# Nanobody mutations against a hemerythrin-like domain-containing protein

Target, a hemerythrin-like domain-containing protein from Pseudomonadota: MAMNKSHAPAAQKGVLGMLIDDHREAQRLFKEFKSAKDPARQEEIVRHACTALTAHTKIEEEHFYPFLRDADADAFGSLLDEATVEHASAKDLIAQLEAMKPADDLYEAHFTVLGEYTNHHIKEEEDELFPKVIDKAIDLRGLEKPMEDTRREAMSAKASA

Starting nanobody, numbered sequentially like the target: QVQLQESGGGLVQAGGSLRLSCKASGITFNIKIATWYRQAPGKERELVALIISGYGAGTVDSVKGRFTISRDNVQNTVYLEMNNLKPEDTAVYYCNAMFEGRWVSYWGQGTQVTVSS

Computed backbone of the complex, before any changes:
């Protein structure tokens, strides 16, 4: 089940809410793609999703995951290792899509696979990782600013490339 | 542990052909997506070809009509057939694979292809 950010305690709500918002935007883009018929619109959705997912994985790998590992490696280590290798798979799929065009026969199929992998990753985080962060009462408030700053920079860098 | 091993590279004359193999071990072979990349010296790694289970195979424009990706589930192998090779095809070729039931990708170590004029 998808996690509802409104139920997170105050110490985790800002960061987990930010991450869940990213998850819902990605899911919205995958859903919108299914009904898009125009190649220009399809490409716009794919580029948006790839940019958003790249920024999302960056804020997790640079701030969120290291913070959790430092806080309690025994509690989080295995989940973070799994999440990190799933990020590597997503990065490979994104790079493949960025090298493709809507006219390529496999463009739609490839984005569908990215969606499958992304939804699996989202489910693992929302069903396993995030609840454990809350259960362990990890205070995430100090990460809010750094994570937002990094996301903003990552979104700007992809847009200018 | 899962391993991908590329083979079949070598030195070939322009206009010639090579068949690269990417053999998987340590996993029940069930390809979701497999991809060939290449990297020339001083260049970024670039996509060459991919195959997606249930959908088919494709290549980038620069090798279209010359390269074909395929797979053999019995041999646990993904192939890249390269015909009418050109000096600009010279690179280290890498395979990447994602398997059903696994949510990660795997990389091989690469195999050198050198096309002389």
């Amino acid at each position: 089940m998808a996690m509802n950010k409104s139920h997170a305690p105050a110490a985790q709500k800002g960061v987990l809410g930010m991450l869940i918002d990213d998850h819902r935007e990605a899911q919205r883009l995958f859903k919108e793609f299914k009904s898009a018929k125009d190649p220009a619109r399809q490409e716009e959705i794919v580029r948006h999703a790839c940019t958003a997912l790249t920024a999302h994985t960056k804020i997790e790998e640079e701030h969120f995951y290291p913070f959790l590992r430092d806080a309690d490696a025994d509690a989080f280590g295995s989940l973070l290792d799994e999440a990190t290798v799933e990020h590597a798979s997503a990065k490979d799929l994104i790079a493949q899509l960025e090298a493709m065009k809507p006219a390529d026969d496999l463009y739609e199929a490839h984005f569908t696979v990215l969606g499958e992998y992304t939804n699996h990753h989202i489910k693992e985080e929302e069903d396993e990782l995030f609840p454990k962060v809350i259960d362990k009462a990890i205070d995430l408030r100090g990460l809010e600013k750094p994570m937002e700053d990094t996301r903003r920079e990552a979104m700007s860098a992809k847009a200018s490339a | 542990q899962v391993q991908l091993q590329e083979s079949g590279g070598g030195l070939v004359q322009a206009g010639g052909s090579l068949r690269l193999s990417c053999k998987a071990s340590g996993i029940t072979f069930n390809i979701k997506i497999a991809t060939w990349y290449r990297q020339a010296p001083g260049k970024e790694r670039e996509l060459v070809a991919l195959i997606i289970s249930g959908y088919g195979a494709g290549t980038v424009d620069s090798v279209k009509g010359r390269f074909t990706i395929s797979r053999d589930n019995v041999q646990n192998t993904v192939y890249l057939e390269m015909n009418n090779l050109k000096p600009e095809d010279t690179a280290v070729y890498y395979c990447n694979a994602m398997f059903e039931g696994r949510w990660v990708s795997y990389w091989g170590q690469g195999t050198q292809v050198t096309v002389s004029s």

All structures and binding effects here are computed, not measured.

## Lysine 32 to arginine, leucine 50 to isoleucine, tyrosine 55 to glutamate

In CDR1, Lys32 lies against target Val113 and forms a salt bridge with Glu116. In CDR2, Leu50 touches target Met100 and Leu106, and Tyr55 touches Ala109. Compared with the start, this variant shows a gain in predicted affinity and becomes the template for further mutations.

Arg32 and Glu55 keep the old partners, while Ile50 touches only Leu106 in this model. The contacts don't explain the gain.

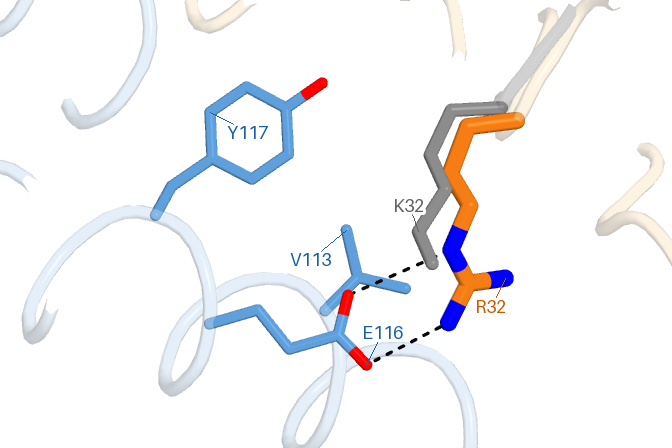
Lysine 32 to arginine near target Val113, Glu116 and Tyr117, with the old side chain gray, the new one orange and target residues blue. The close-ups each come from a single predicted structure, whose polar contacts are dashed; the description keeps to bonds found in a majority of the models.

## Isoleucine 33 to leucine, phenylalanine 99 to tyrosine

Ile33 in CDR1 rests on target Leu93 and His110, while Phe99 in CDR3 grazes Tyr117. With both mutations, modelled binding improves, and this becomes the template.

Leu33 now contacts His110 and Val113, and Tyr99 gains a backbone hydrogen bond to Tyr117. Either could help, apparently outweighing the loss of binder Leu47's contact with target Ala99 and binder Trp103's backbone bond to Ser89.

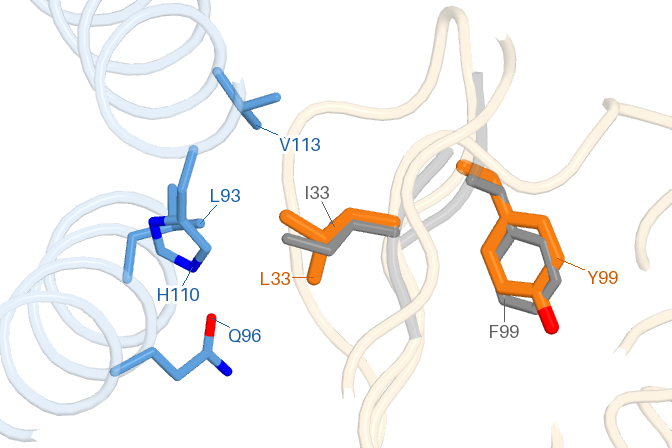
Isoleucine 33 to leucine and phenylalanine 99 to tyrosine, with target Leu93, Gln96, His110 and Val113.

## Arginine 32 to isoleucine, isoleucine 50 to valine

Arg32 meets target Val113 and Glu116, and Ile50 covers Met100, Leu106 and His110 in the current template. The variant is predicted to bind far less avidly, so the template stays.

No reliable pose emerges. Isoleucine cannot form the salt bridge, and valine offers less surface to a largely hydrophobic patch, so either could be responsible.

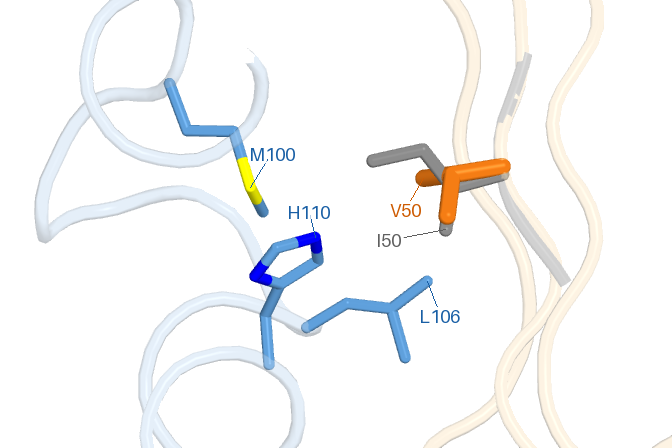
Isoleucine 50 to valine, overlaid on the template's pose, with target Met100, Leu106 and His110.

## Glycine 58 to aspartate, methionine 98 to threonine

Gly58 in CDR2 brushes target Leu106, and Met98 in CDR3 lies across Leu93 and Tyr117. The mutations weaken predicted binding and are dropped.

Asp58 contacts Leu106 but sits near target Asp105, where like charges may repel. The shorter Thr98 touches and hydrogen-bonds to Tyr117 but no longer reaches Leu93, another plausible cost.

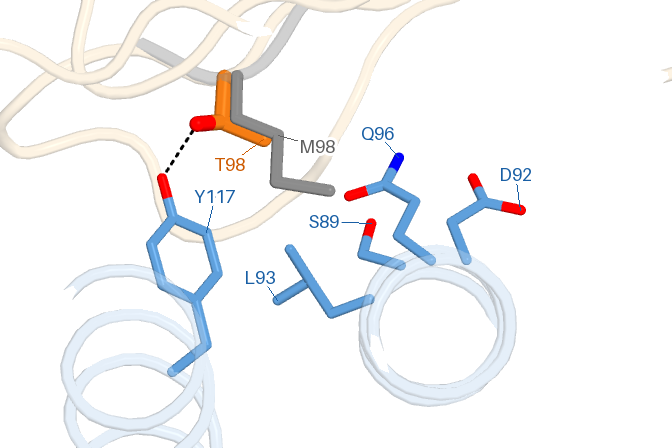
Methionine 98 to threonine, with target Ser89, Asp92, Leu93, Gln96 and Tyr117.

## Arginine 32 to lysine, tyrosine 99 to glutamate

Arg32 contacts target Val113 and Glu116, and Tyr99 has its backbone bond to Tyr117. This pair makes computed binding much weaker, leaving the template unchanged.

Lys32 keeps the salt bridge but not the Val113 contact, and Glu99 finds no stable partner, although binder Trp103 regains its bond to target Ser89. Negative charge may suit this region poorly, given target Glu116, but neither mutation is tested alone.

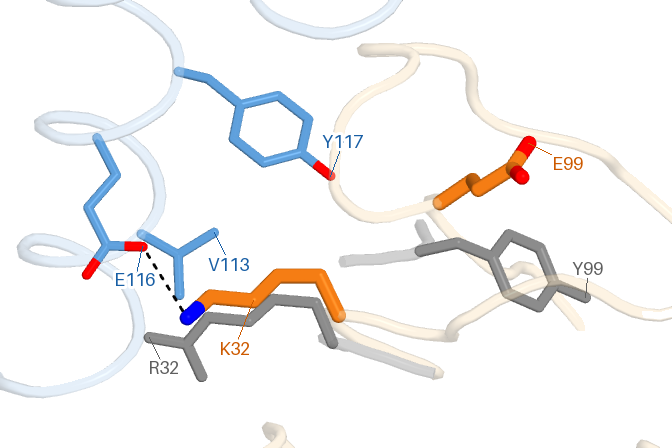
Arginine 32 to lysine and tyrosine 99 to glutamate, with target Val113, Glu116 and Tyr117.

## Leucine 33 to glycine, threonine 35 to valine, glutamate 55 to aspartate

Leu33 sits against target His110 and Val113, Thr35 in CDR1 skims Gln96, and Glu55 touches Ala109. Predicted affinity falls sharply relative to the template, which is retained.

The model cannot place this binder confidently. Glycine removes the side chain at 33, valine loses a hydroxyl and aspartate shortens the reach to Ala109. Any of these could contribute.

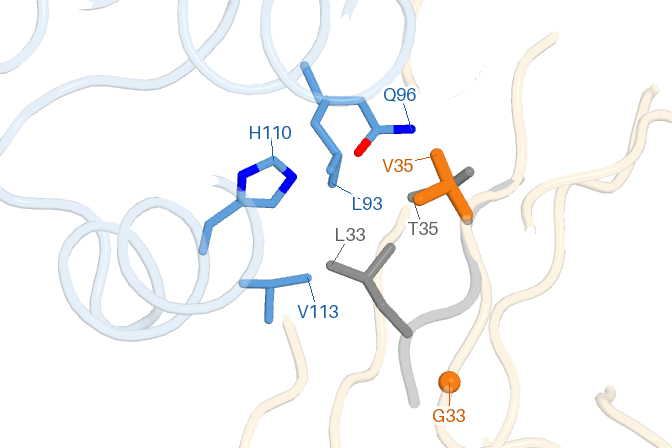
Leucine 33 to glycine and threonine 35 to valine, overlaid on the template's pose, with target Leu93, Gln96, His110 and Val113.

## Leucine 33 to threonine, glycine 56 to tryptophan

Leu33 spans target His110 and Val113, while Gly56 in CDR2 just reaches Leu106. Against the template, this variant shows a large loss of predicted affinity and is discarded.

There is no dependable pose to inspect. Threonine may be too short and polar to replace leucine, or tryptophan may crowd the loop.

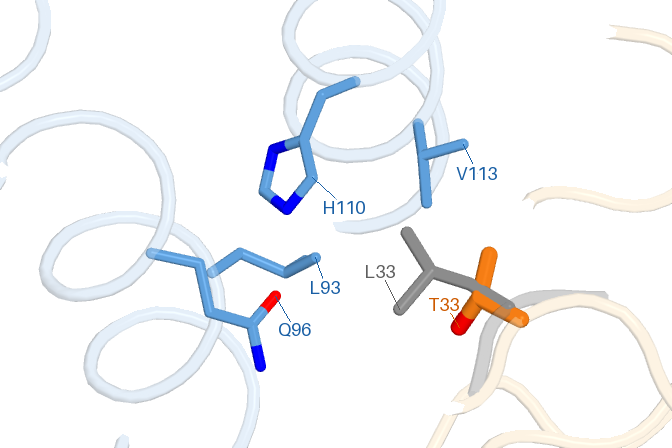
Leucine 33 to threonine, overlaid on the template's pose, with target Leu93, Gln96, His110 and Val113.

## Tryptophan 103 to phenylalanine, valine 104 to alanine

In CDR3, Trp103 lies against target Glu116, Tyr117 and His120, hydrogen-bonding to the last, and Val104 touches Val85. With these mutations, modelled binding improves, giving a new template.

Phe103 keeps Tyr117 and His120 without the hydrogen bond, and Ala104 only grazes Val85, Ser89 and Tyr117. Elsewhere, binder Thr35 now contacts and hydrogen-bonds to target Gln96, while binder Ser105 loses its backbone bond to Ser89. The smaller pair may let the nanobody settle more comfortably.

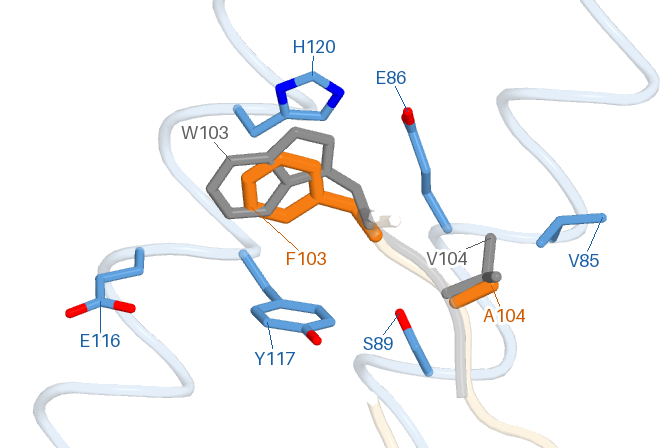
Tryptophan 103 to phenylalanine and valine 104 to alanine, with target Val85, Glu86, Ser89, Glu116, Tyr117 and His120.

## Leucine 33 to tyrosine, methionine 98 to tryptophan

Leu33 touches target His110 and Val113, and Met98 touches Leu93 and Tyr117. The variant is expected to bind far less avidly than the template and is set aside.

Its pose is uncertain. Two large, rigid rings may simply not fit where aliphatic and flexible side chains meet the target's helices.

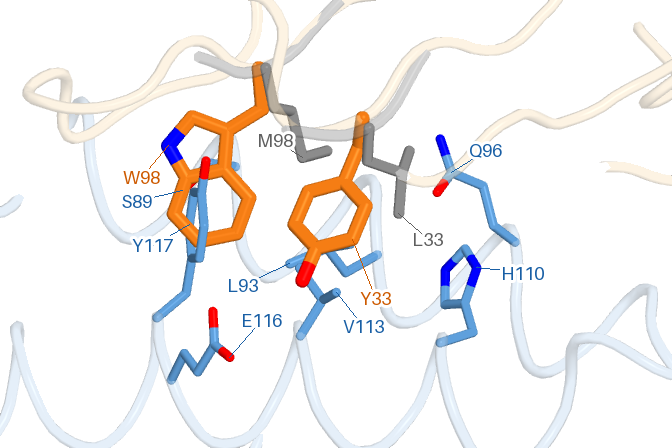
Methionine 98 to tryptophan and leucine 33 to tyrosine, overlaid on the template's pose, with target residues including Leu93, His110, Val113 and Tyr117.

## Leucine 33 to valine, glutamate 55 to isoleucine

Leu33 reaches both His110 and Val113 on the target, and Glu55 rests on Ala109. The mutations greatly weaken predicted binding and are not kept.

Val33 holds Val113 but loses His110, suggesting it is too short. Ile55 still touches Ala109, though losing the charge could also matter. A new backbone bond from binder Phe103 to target Ser89 does not compensate.

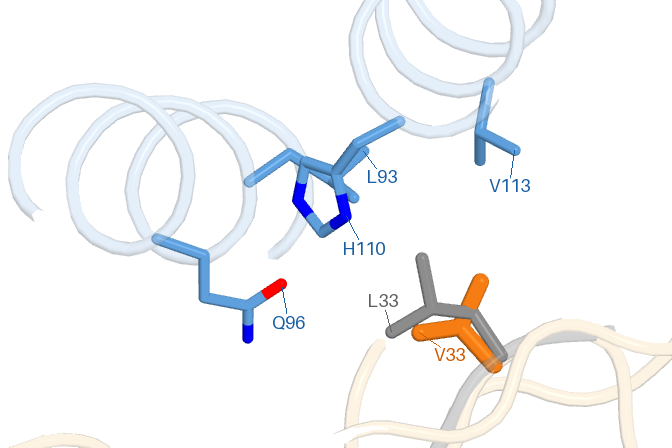
Leucine 33 to valine, with target Leu93, Gln96, His110 and Val113.

## Isoleucine 52 to valine, glycine 56 to serine, phenylalanine 103 to tyrosine

Ile52 in CDR2 covers target Leu106, Ala109 and His110, Gly56 skims Leu106, and Phe103 meets Tyr117 and His120. These mutations make computed binding weaker, so the template stands.

Val52 loses His110, a plausible cause, since Ser56 and Tyr103 keep the old contacts. The decline comes despite binder Asn96 gaining a hydrogen bond to target Gln96 and binder Ser105 pressing against Asp92.

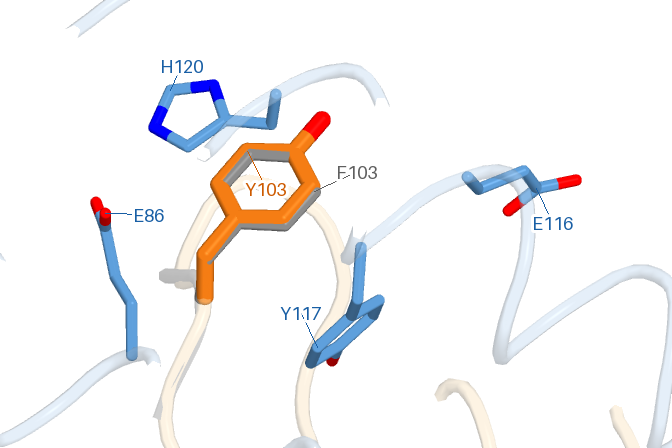
Phenylalanine 103 to tyrosine, with target Glu86, Glu116, Tyr117 and His120.

## Leucine 33 to methionine, glycine 56 to lysine, phenylalanine 103 to methionine

Leu33 contacts target His110 and Val113, Gly56 grazes Leu106, and Phe103 lies against Tyr117 and His120. Predicted affinity drops steeply, and the template is kept.

Met33 trades Val113 for Leu93, Lys56 only brushes Asp105 and Leu106, and Met103 keeps both partners. Binder Ser105 regains its backbone bond to target Ser89. The shift at 33 or the missing ring at 103 may matter, but the contacts hardly explain so large a loss.

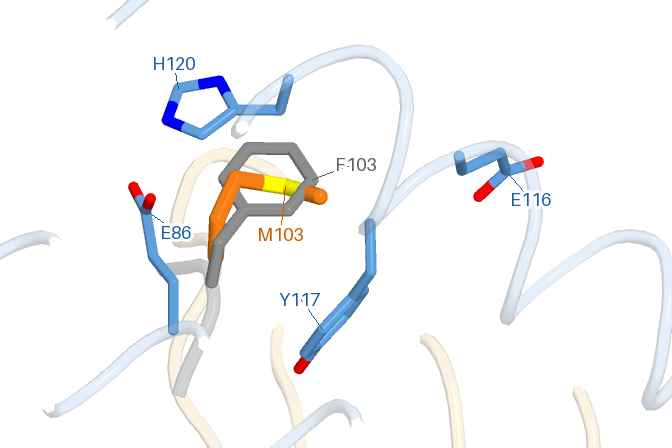
Phenylalanine 103 to methionine, with target Glu86, Glu116, Tyr117 and His120.

## Leucine 33 to phenylalanine, isoleucine 50 to glutamine, asparagine 96 to serine

Leu33 touches target His110 and Val113, Ile50 touches Met100 and Leu106, and Asn96 in CDR3 hydrogen-bonds to Asp92. Compared with the template, this variant shows a large loss of modelled affinity and is dropped.

Phe33 swaps Val113 for Leu93, and Ser96 has no lasting contact. Gln50 keeps Leu106 and hydrogen-bonds to target Gln96 and His110, but leaves Met100. Binder Thr35 loses Gln96, which binder Leu47 now touches, and Ser105 recovers its backbone bond to target Ser89. The new bonds apparently cannot repay the disruption.

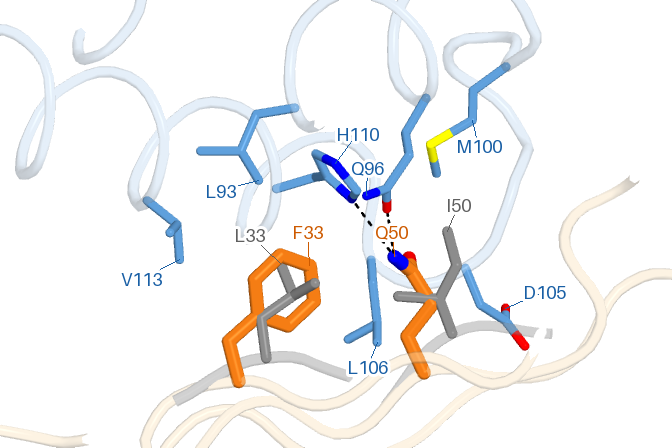
Leucine 33 to phenylalanine and isoleucine 50 to glutamine, with target residues including Leu93, Gln96, Met100, Leu106, His110 and Val113.

## Alanine 57 to glutamate, serine 105 to valine

Ala57 in CDR2 brushes target Leu106, while Ser105 in CDR3 rests on Ser89 and hydrogen-bonds to Asp92. Here predicted binding worsens greatly, and the template stays.

No convincing pose results. Valine lacks a hydroxyl to offer Asp92, and glutamate may bring negative charge too near target Asp105.

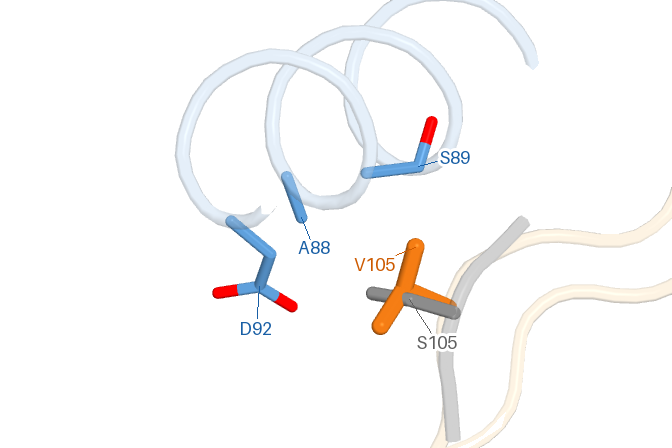
Serine 105 to valine, overlaid on the template's pose, with target Ala88, Ser89 and Asp92.

## Leucine 33 to valine, glutamate 55 to histidine, phenylalanine 103 to alanine

Leu33 meets target His110 and Val113, Glu55 meets Ala109, and Phe103 meets Tyr117 and His120. The variant is predicted to bind far less avidly and is not adopted.

The model gives no trustworthy placement. Shrinking both 33 and 103 probably removes hydrophobic contact at two sites, while histidine's part is unknown.

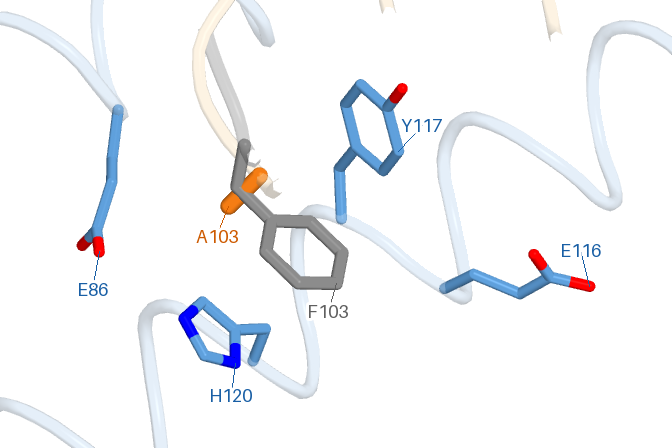
Phenylalanine 103 to alanine, with target Glu86, Glu116, Tyr117 and His120.

## What the predictions favor

The best design carries Arg32, Leu33, Ile50, Glu55, Tyr99, Phe103 and Ala104. It has a confidently modelled interface and is predicted to bind far better than the start.

Its sequence: QVQLQESGGGLVQAGGSLRLSCKASGITFNIRLATWYRQAPGKERELVAIIISGEGAGTVDSVKGRFTISRDNVQNTVYLEMNNLKPEDTAVYYCNAMYEGRFASYWGQGTQVTVSS

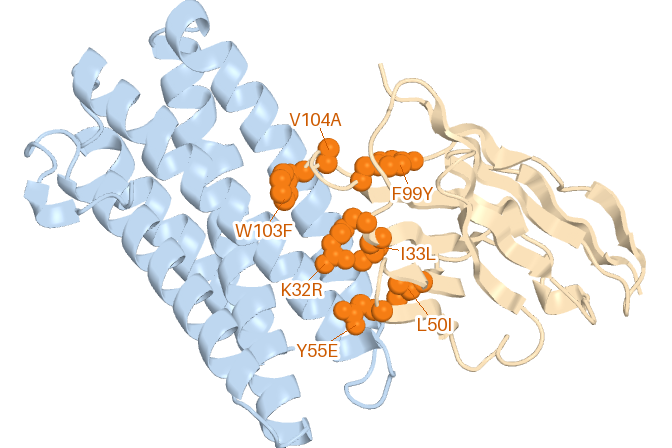
The final complex, with the target pale blue, the binder pale orange and side chains that differ from the start as orange spheres.

On this mostly helical site, the predictions favor medium-sized hydrophobic side chains: binder Leu33 against target His110 and Val113, Ile50 against Met100 and Leu106, Ile52 against Leu106, Ala109 and His110, and Met98 against Leu93 and Tyr117. Phenylalanine at 103 suits target Tyr117 and His120. Every variant replacing Leu33 fares far worse, though always alongside other mutations.

Polar partners complete the interface. The predictions favor a positive charge at binder position 32 for target Glu116, hydrogen bonds from binder Thr35 and Tyr37 to target Gln96, and hydrogen bonds from binder Asn96, Ser105 and Trp107 to target Asp92.

With the caution that mutations come in groups, the predictions argue against shortening the hydrophobic side chains, putting large rings at 33 or 98, removing Asp92's partners, and adding acidic residues at 57, 58 or 99.